A protein surface rich in acidic and amide side chains is awkward to grip, because its polar groups are already well served by water and a binder must repay each one that it buries. The site considered here, on a DUF6973 domain-containing protein from Delftia acidovorans, is such a surface, formed from helices and neighboring loops with a few basic and nonpolar residues mixed in. The binder is an antibody Fv. All structures and effects on binding come from a computer model's assessment of the interface, and none is measured.

Target sequence: MDPLGLMEELSHIWNIGPWDDLSKKSDNKDALSTAQRKFPRNELHNGKGDAFRHCYWSCIMSLRIGVDQAKSVGDTHEEYGAKAGQAKKEEIMDLHNNQKGRNCSLSSKTKNDCENNCQDSLDDGGLRFIDRDSGALTTSQDWKIP

Starting antibody: VH: EVKLLESGPGLVQPSQTLSLTCTVSGFSLTESTVSWVRQPPGKGLEWIAAINDEGIERYNSALKSRLSINRDTSKSQVFLKMNSLQTEDTAIYFCTRGLVSFRLDYWGPGTMVTVSS VL: DIQMTQSPPSLSASLGDKVTITCQASQDVGQKLAWYQQKPGKAPRQLIRYASSPVLGTPSRFSGSGSGRDFSFSISNVASEDIASYYCLQRGPGNTFGAGTKLEIK

Folding the sequences together gives this model.
């Protein structure tokens, strides 16, 4: 009998696993390529582009497999990042942006909707990223982080 | 089915405080922004305030000193208060939902507020 | 604050006409502009978002265009059910509606 955690962990590490995990790999590629088109390279790690990428990824995945399953996949992904030494601030940021992406999916029908909704959320101060100069967790607007 | 319903006092006197309630169903307040928009009789729409999915508030800058918005997520209610009412505040007040405060995809029917002595 | 100049304030059209309504923003807003329809005695309804993208259920005769500061909304083949006021709404530091355009049918 395979421990559920072991199969899940192996799937995440190799981005291979059950049929749903193969579909997740396609969503990751879509999210990365979309972020690369919209943001400069220096924003793609912990910057605005990274915030957008997590939002968009979670949004399109939620359209395909539903918000509950998208949450499970996203939380597992960030858990592996934390085990691999990701800073706590980055985990908080990514979990927040994943949640915003799931919220965006509730007003989305297409991938284009997800793109526009996540961009709007970023511009409206709903997404979190790390400021390159100060290292602080911040937002695009003067909305205060709760 | 997404629904919003405004309730309020109808007639109020100048200098009093307006209290409005928006009761929502078909979505969670923790997933969307709710905004208030008003329309004086025979005039256009004016966006006045919003509270987002995190509880962060935004106000029309011209009205900010008189406005307060808050919510009770467990009761699915959003509240608007406006102090120091004047006759110019006579309007239909709508609550409306959106992902963000400028995309208003579901609207309540509105409630008429008349400010008169 | 961003000012929105919507014109004309009123329009009179015959059935089957094409009409065009414009909004001009005082600053560049990209494509973050939406169009709303309000029929007499009713709440507004969103028709167009992101300057040109119809929402689900918007009849195909409604269209929007523009970016930056200059935006247009058109109704082709005007029908009697199009009697309404039309508003643009821009996303910016403060959300701002245009003053509105009242469409009447001759």
């Amino acid at each position: 009998m395979d421990p559920l955690g072991l199969m899940e962990e192996l799937s995440h590490i190799w981005n291979i696993g059950p049929w749903d995990d193969l579909s997740k790999k396609s969503d990751n590629k879509d999210a990365l390529s979309t972020a690369q088109r919209k943001f400069p390279r220096n924003e793609l790690h912990n910057g605005k582009g990274d915030a957008f990428r997590h939002c968009y990824w979670s949004c399109i995945m939620s359209l395909r497999i539903g918000v509950d399953q998208a949450k499970s996949v996203g939380d597992t992904h960030e858990e592996y990042g934390a085990k691999a030494g990701q800073a706590k601030k980055e985990e908080i940021m990514d979990l927040h942006n994943n949640q915003k992406g799931r919220n965006c999916s509730l007003s989305s029908k297409t991938k284009n909707d997800c793109e526009n909704n996540c961009q709007d959320s970023l511009d409206d101060g709903g997404l979190r990223f790390i400021d390159r100069d100060s290292g602080a967790l911040t937002t695009s607007q003067d909305w205060k982080i709760p | 089915e997404v629904k919003l319903l405004e309730s309020g006092p109808g007639l109020v006197q100048p200098s009093q405080t307006l209290s409005l309630t928006c009761t929502v169903s078909g979505f969670s307040l923790t997933e969307s922004t709710v905004s208030w928009v008003r329309q004086p009789p025979g005039k256009g729409l004016e966006w006045i305030a919003a509270i987002n999915d995190e509880g962060i508030e935004r106000y029309n800058s011209a009205l900010k000193s008189r406005l307060s918005i808050n919510r009770d997520t467990s009761k699915s209610q959003v509240f608007l208060k406006m102090n120091s009412l004047q006759t110019e505040d006579t309007a239909i007040y709508f609550c409306t939902r959106g992902l963000v405060s400028f995309r208003l995809d579901y609207w309540g029917p509105g409630t008429m507020v008349t400010v008169s002595s | 604050d961003i000012q929105m100049t919507q014109s004309p304030p009123s329009l009179s059209a015959s059935l089957g006409d094409k009409v065009t309504i414009t909004c001009q923003a005082s600053q560049d807003v990209g494509q973050k502009l939406a169009w709303y329809q309000q029929k007499p005695g009713k709440a507004p309804r969103q028709l167009i978002r992101y300057a040109s993208s119809p929402v689900l259920g918007t009849p195909s005769r409604f269209s929007g265009s523009g970016s930056g500061r200059d935006f247009s909304f058109s109704i082709s083949n005007v029908a009697s059910e199009d009697i309404a006021s039309y508003y643009c709404l821009q996303r910016g530091p403060g959300n701002t509606f245009g003053a509105g355009t009242k469409l009447e049918i001759k």

Residues are numbered sequentially along each chain, not by an antibody numbering scheme. Each mutant is built on the best design so far, initially the starting antibody, and compared with it.

The first mutant carries light-chain Arg91Lys. This CDR-L3 arginine forms a salt bridge with target Asp124 and rests against target Asp123, hydrogen bonding to its backbone. The mutation is predicted to destabilize the complex and is dropped. The model cannot place the mutant reliably, but since the charge is conserved, the reach and multiple hydrogen-bond donors of the guanidinium group probably matter.

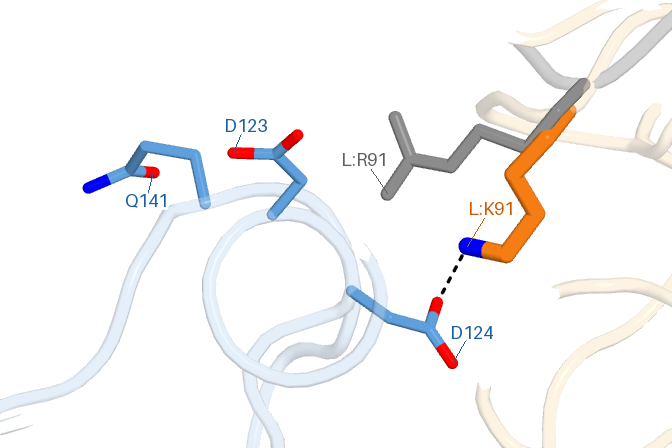
Light-chain Arg91Lys near target Asp123, Asp124 and Gln141, with the old side chain in gray, the new one in orange and target residues in blue. Throughout, dashed lines are the polar contacts of just the one model drawn; the discussion ignores those that don't recur across predictions.

Heavy-chain Glu54Phe is combined with light-chain Tyr50His. The glutamate, in CDR-H2, forms salt bridges with target Lys100 and Arg128, while the CDR-L2 tyrosine only grazes target Asp120. By the model, this mutant is less likely to bind, and it is set aside. Its position on the target is uncertain. Removing an acid from between two basic residues is a plausible cause, although the histidine may contribute.

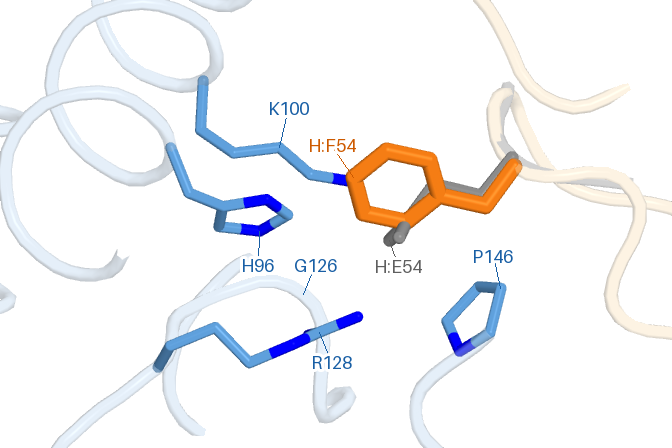
Heavy-chain Glu54Phe, overlaid on the earlier pose, with target His96, Lys100 and Arg128.

Another mutant pairs heavy-chain Glu54Thr, at the same salt-bridging position, with heavy-chain Val100Ile, where the CDR-H3 valine lies against target Asp120 and Asp124. The pair is predicted to destabilize the complex and is not kept. No dependable structure emerges. Threonine is short and neutral, and isoleucine might crowd the aspartates, but their effects cannot be separated.

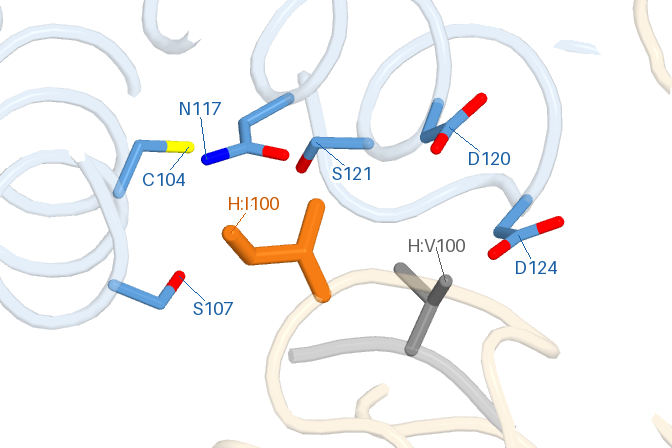
Heavy-chain Val100Ile with target Asn117, Asp120, Ser121 and Asp124.

Heavy-chain Asp105Asn neutralizes a CDR-H3 residue that has no stable contact with the target. The model finds the mutant less likely to bind, so aspartate stays. The binding geometry is unresolved, and target contacts do not explain the loss. The charge may help to organize the loop.

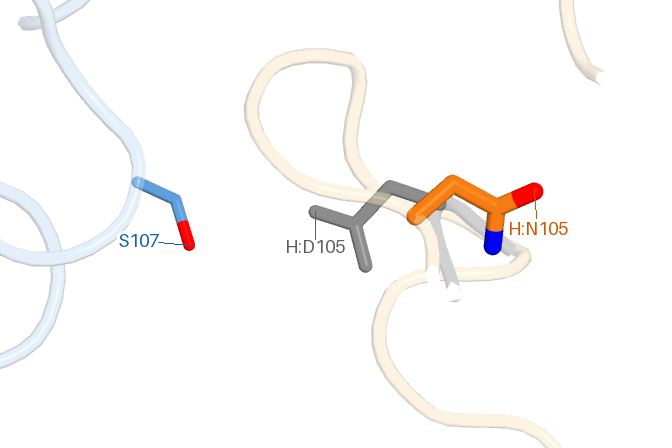
Heavy-chain Asp105Asn, overlaid on the earlier pose, near target Ser107.

Heavy-chain Phe102Leu and light-chain Arg91Ser are introduced together. The CDR-H3 phenylalanine leans on target Asp120, and the arginine engages target Asp123 and Asp124. Destabilization is predicted, and both mutations are discarded. The model settles on no clear arrangement. Serine offers neither the charge nor the reach of arginine, which fits the lysine result, though losing the aromatic ring could also count.

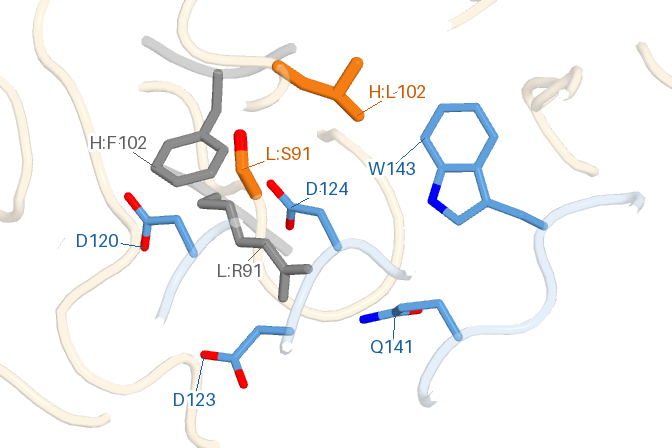
Light-chain Arg91Ser and heavy-chain Phe102Leu with target Asp120, Asp123 and Asp124.

Heavy-chain Leu99Glu replaces a CDR-H3 leucine that sits against target Cys104 and Asn117. This mutant is less likely to bind, by the model, and is dropped. It has no reliable placement. A carboxylate here would presumably shed water without finding a positive partner, close to an already acidic helix.

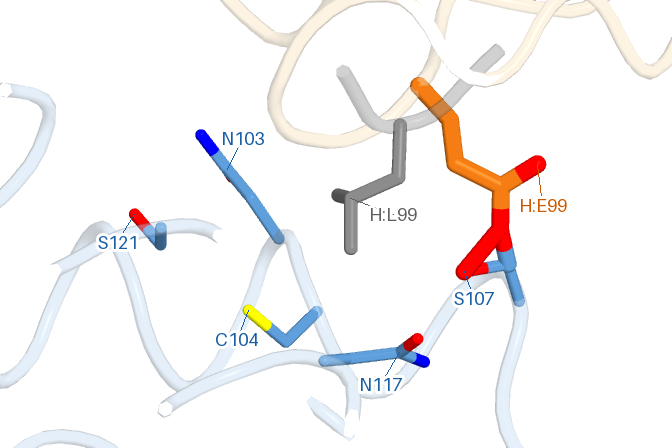
Heavy-chain Leu99Glu with target Asn103, Cys104, Ser107 and Asn117.

Heavy-chain Leu99His changes the same leucine beside target Cys104 and Asn117. Predicted stability is essentially unchanged, and leucine is retained. Histidine preserves both contacts and adds hydrogen bonds to target Ser121 and the backbone of target Asn117. These may merely repay the cost of burying a polar ring, so the position seems to accept neutral polarity more readily than negative charge.

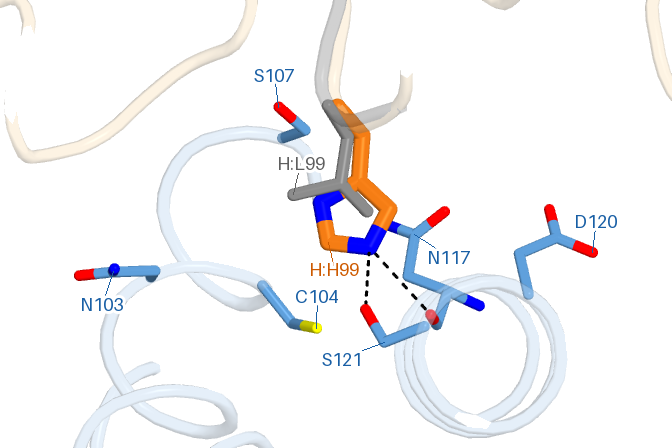
Heavy-chain Leu99His with target Cys104, Asn117 and Ser121.

Heavy-chain Val100Gln is tested with light-chain Lys32His. The valine touches target Asp120 and Asp124, and the CDR-L1 lysine forms salt bridges with target Asp120 and Asp123. The mutant is predicted to destabilize the complex severely and is rejected. The model gives no trustworthy structure. Histidine, shorter and mostly uncharged, is probably a poor substitute for the lysine, but the longer glutamine may share the responsibility.

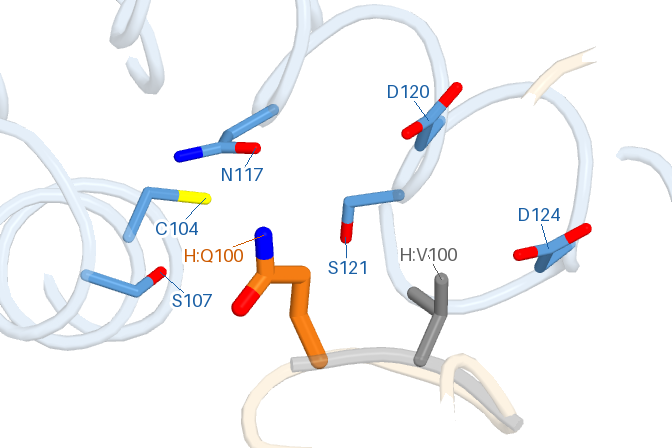
Heavy-chain Val100Gln with target Asn117, Asp120, Ser121 and Asp124.

Heavy-chain Glu54His alters only the glutamate that pairs with target Lys100 and Arg128. By the model, binding becomes much less likely, and the glutamate stays. Although the mutant's pose is undetermined, this single mutation isolates the position. Together with the phenylalanine and threonine mutants, it suggests that this basic patch needs a negative partner.

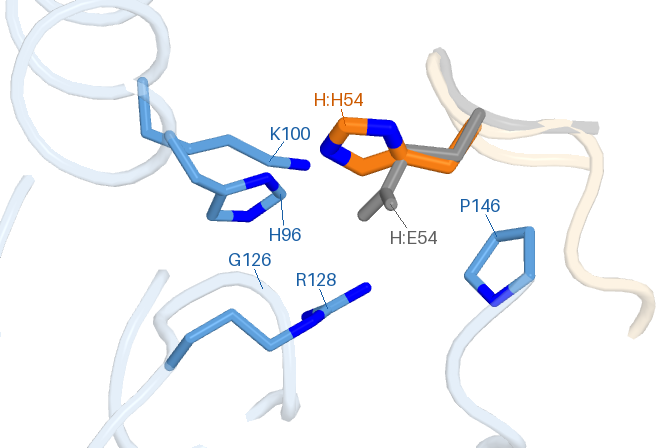
Heavy-chain Glu54His, overlaid on the earlier pose, with target His96, Lys100 and Arg128.

Light-chain Gly30Arg and Gln31Asn change adjacent CDR-L1 residues, neither of which contacts the target consistently. The pair is predicted to stabilize the complex, and this mutant becomes the best design so far. The new arginine forms a salt bridge with target Asp123, whereas the asparagine finds no lasting partner. Added positive charge beside the acidic helix is the likelier explanation, but neither mutation is tested alone.

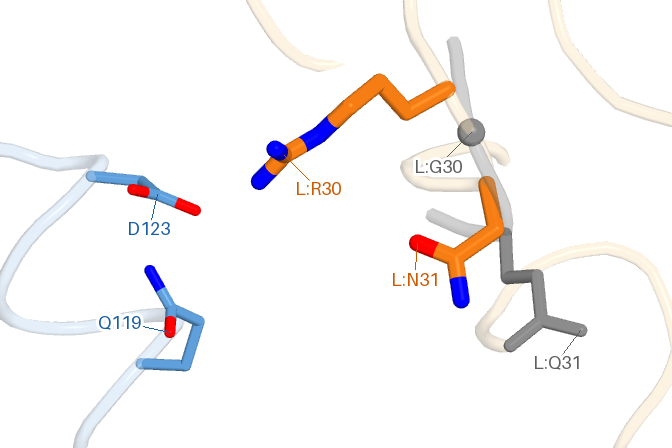
Light-chain Gly30Arg and Gln31Asn with target Gln119 and Asp123.

On this new background, heavy-chain Asp105Glu is combined with light-chain Val29Ile in CDR-L1. Neither original residue has a persistent target contact. The mutant is far less likely to bind, by the model, and is discarded. It cannot be positioned with confidence, and the contacts offer no explanation. Either larger side chain might disturb its own loop in this setting.

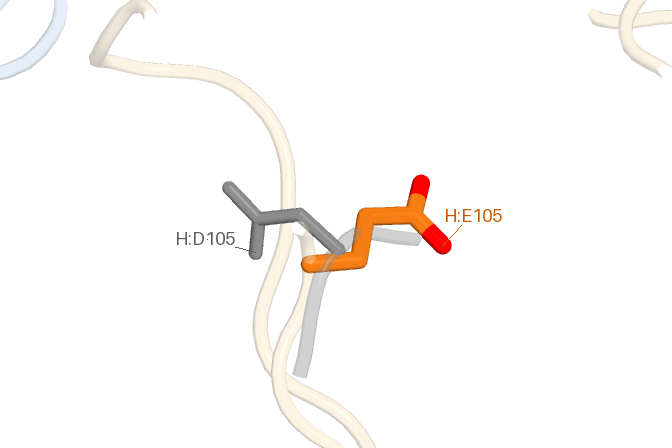
Heavy-chain Asp105Glu, overlaid on the earlier pose, with no target residue close enough to be drawn.

Heavy-chain Asp105Glu is also paired with heavy-chain Thr33Ser. The aspartate makes no regular target contact, and the CDR-H1 threonine just brushes target Trp143. A large destabilization is predicted, so neither mutation is carried forward. Again no reliable structure is obtained. So slight a contact hardly explains the result, and although this mutant and the preceding one share the glutamate, neither isolates it.

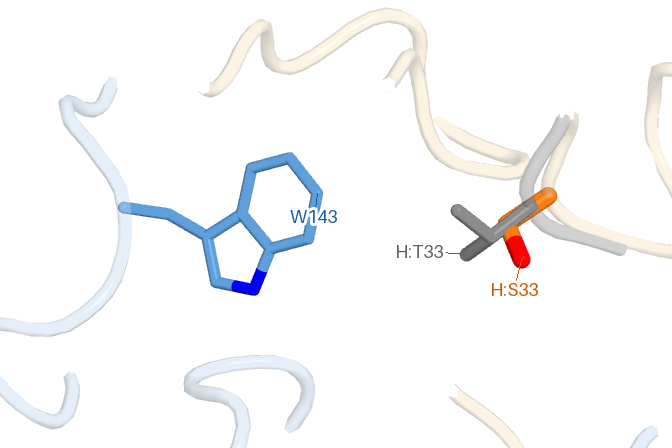
Heavy-chain Thr33Ser, overlaid on the earlier pose, with target Trp143.

Heavy-chain Arg103Ala truncates a CDR-H3 arginine that, in the best design so far, hydrogen bonds to target Asn117 and forms a salt bridge with target Asp120. The model rates the mutant more likely to bind, and the mutation is kept. Alanine makes no steady contact of its own, but the antibody shifts. Heavy-chain Asn52, Ile56 and Arg58 leave target Trp143, while heavy-chain Arg58, Leu99 and Val100 gain contacts with target Ile145, Ser107 and Ser121, respectively. The bulky arginine may have held the loop away from a better fit, at a cost that its own bonds did not cover.

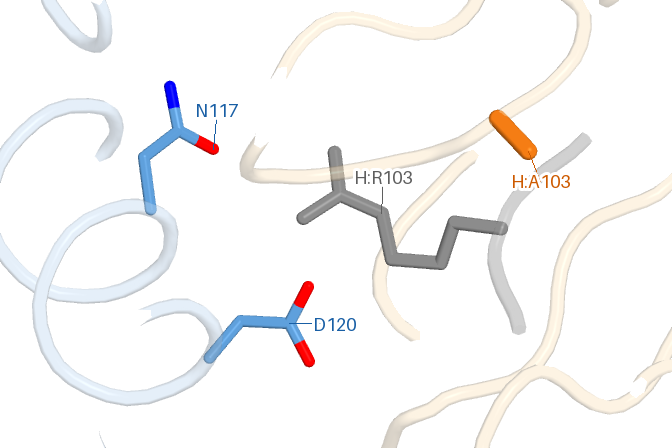
Heavy-chain Arg103Ala with target Asn117 and Asp120.

Heavy-chain Asp105Glu is then introduced alone. In the shifted pose, the aspartate lies at the margin of contact with target Ser107. The mutation is predicted to stabilize the complex and joins the best design so far. Glutamate hydrogen bonds to target Ser107, heavy-chain Ser101 gains a hydrogen bond to target Asp124, and heavy-chain Val100 moves from target Ser121 to Asn117. Heavy-chain Glu31 and Arg58 lose touch with target Leu106 and Ile145, respectively. The extra methylene probably brings the carboxylate within reach of the serine. The contrast with the earlier glutamate mutants could reflect the shifted pose, their accompanying mutations, or both.

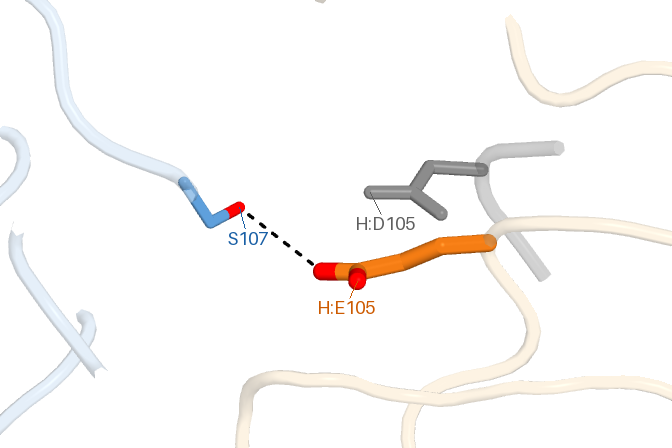
Heavy-chain Asp105Glu with target Ser107.

Light-chain Arg49Tyr replaces a framework arginine that now forms a salt bridge with target Asp113 and hydrogen bonds to the side chain and backbone of target Ser107. The mutant is much less likely to bind, by the model, and is rejected. Tyrosine lies against target Asp113 and hydrogen bonds to it, but the charge pairing and the serine bonds disappear. Elsewhere, some new contacts form, yet heavy-chain Arg58, Ser101 and Phe102 each lose an interaction with target Asp124. The arginine therefore appears to help set the orientation of the whole antibody.

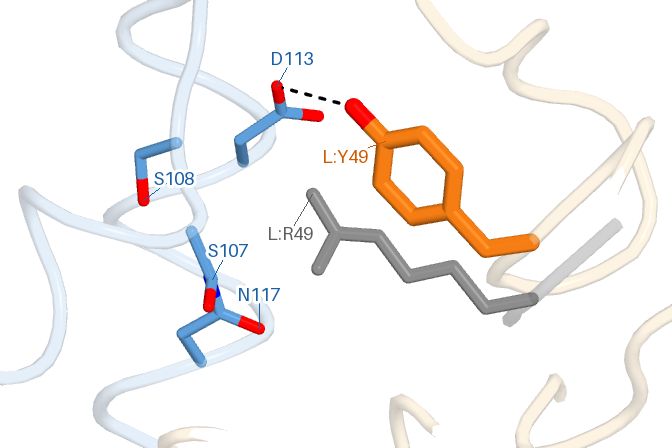
Light-chain Arg49Tyr with target Ser107, Ser108, Asp113 and Asn117.

Light-chain Leu56Trp enlarges a CDR-L2 residue in faint contact with target Lys109. The model sees no appreciable change in the likelihood of binding, so leucine remains. The indole does settle against the lysine, but contact with a flexible side chain at the edge of the site probably contributes little.

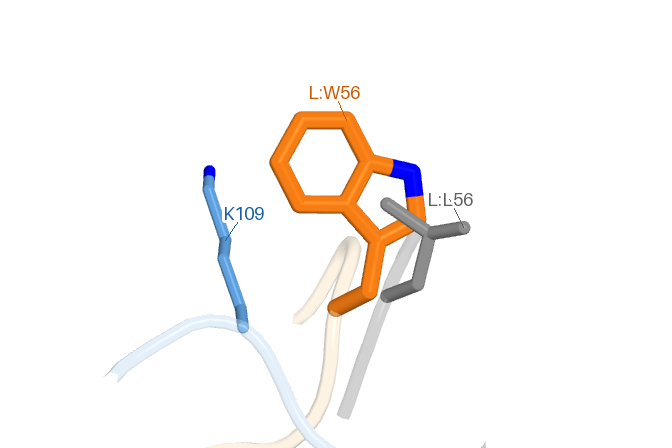
Light-chain Leu56Trp with target Lys109.

Light-chain Lys32Arg is combined with light-chain Ser53Thr. The lysine lies against target Asp120 and Asp123 and forms salt bridges with both, while the CDR-L2 serine skims target Asn112 and Asn116. These mutations are predicted to destabilize the complex and are not adopted. Arginine keeps target Asp120 but exchanges Asp123 for Asp124, and threonine holds no regular contact. Heavy-chain Arg58 loses its salt bridge to target Asp124, and the side-chain hydrogen bonds to target Ser107 from heavy-chain Glu105 and light-chain Arg49 are lost. The larger cation may upset the network of charges, although a role for threonine cannot be excluded.

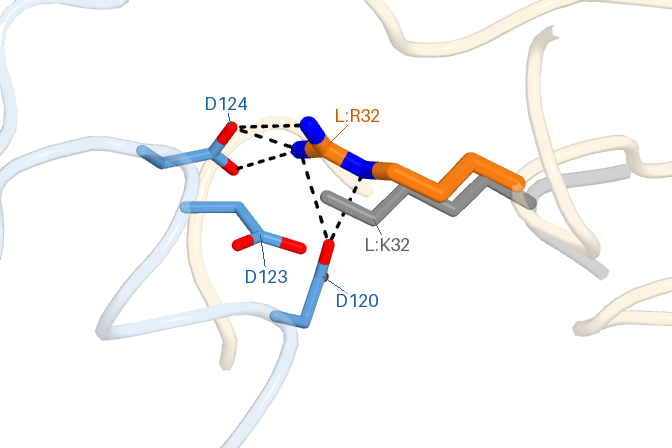
Light-chain Lys32Arg with target Asp120, Asp123 and Asp124.

The best design overall carries light-chain Gly30Arg and Gln31Asn with heavy-chain Arg103Ala and Asp105Glu. By the model, it is far more likely to bind than the starting antibody, though its interface is predicted with only moderate confidence.

Final antibody: VH: EVKLLESGPGLVQPSQTLSLTCTVSGFSLTESTVSWVRQPPGKGLEWIAAINDEGIERYNSALKSRLSINRDTSKSQVFLKMNSLQTEDTAIYFCTRGLVSFALEYWGPGTMVTVSS VL: DIQMTQSPPSLSASLGDKVTITCQASQDVRNKLAWYQQKPGKAPRQLIRYASSPVLGTPSRFSGSGSGRDFSFSISNVASEDIASYYCLQRGPGNTFGAGTKLEIK

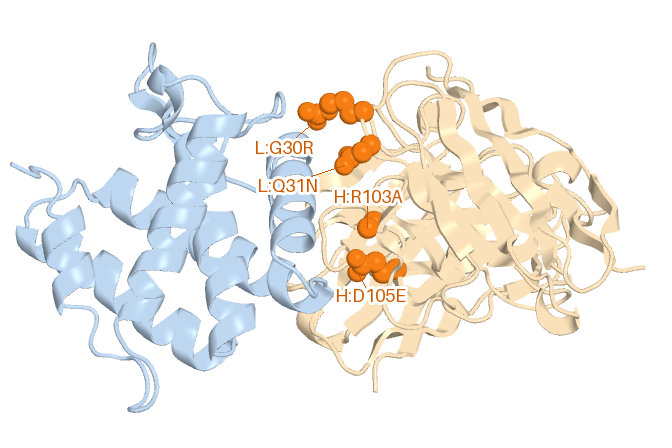
The final complex, with the target in pale blue, the antibody in pale orange and side chains that differ from the start as orange spheres.

For this target, the predictions favor charges matched to each patch, on side chains of suitable length and shape. Target Asp120, Asp123 and Asp124 are served by light-chain Arg30, Lys32 and Arg91 and heavy-chain Arg58. Target Lys100 and Arg128 call for an acid at heavy-chain position 54, with heavy-chain Asp53 also pairing with the lysine. Target Asp113 and Ser107 favor arginine at light-chain position 49, and in the final pose the serine also suits glutamate at heavy-chain position 105. Between these patches, heavy-chain Leu99, Val100, Ser101 and Phe102 form a neutral surface against the target, light-chain Asn31 and Tyr50 hydrogen bond to target Asn116 and Asn117, respectively, and alanine is preferred to arginine at heavy-chain position 103.

The predictions argue against removing the charge at heavy-chain position 54 or light-chain position 49, placing an acid at heavy-chain position 99, and treating lysine and arginine as interchangeable. Extra contacts alone, such as those of heavy-chain His99 or light-chain Trp56, bring no predicted gain.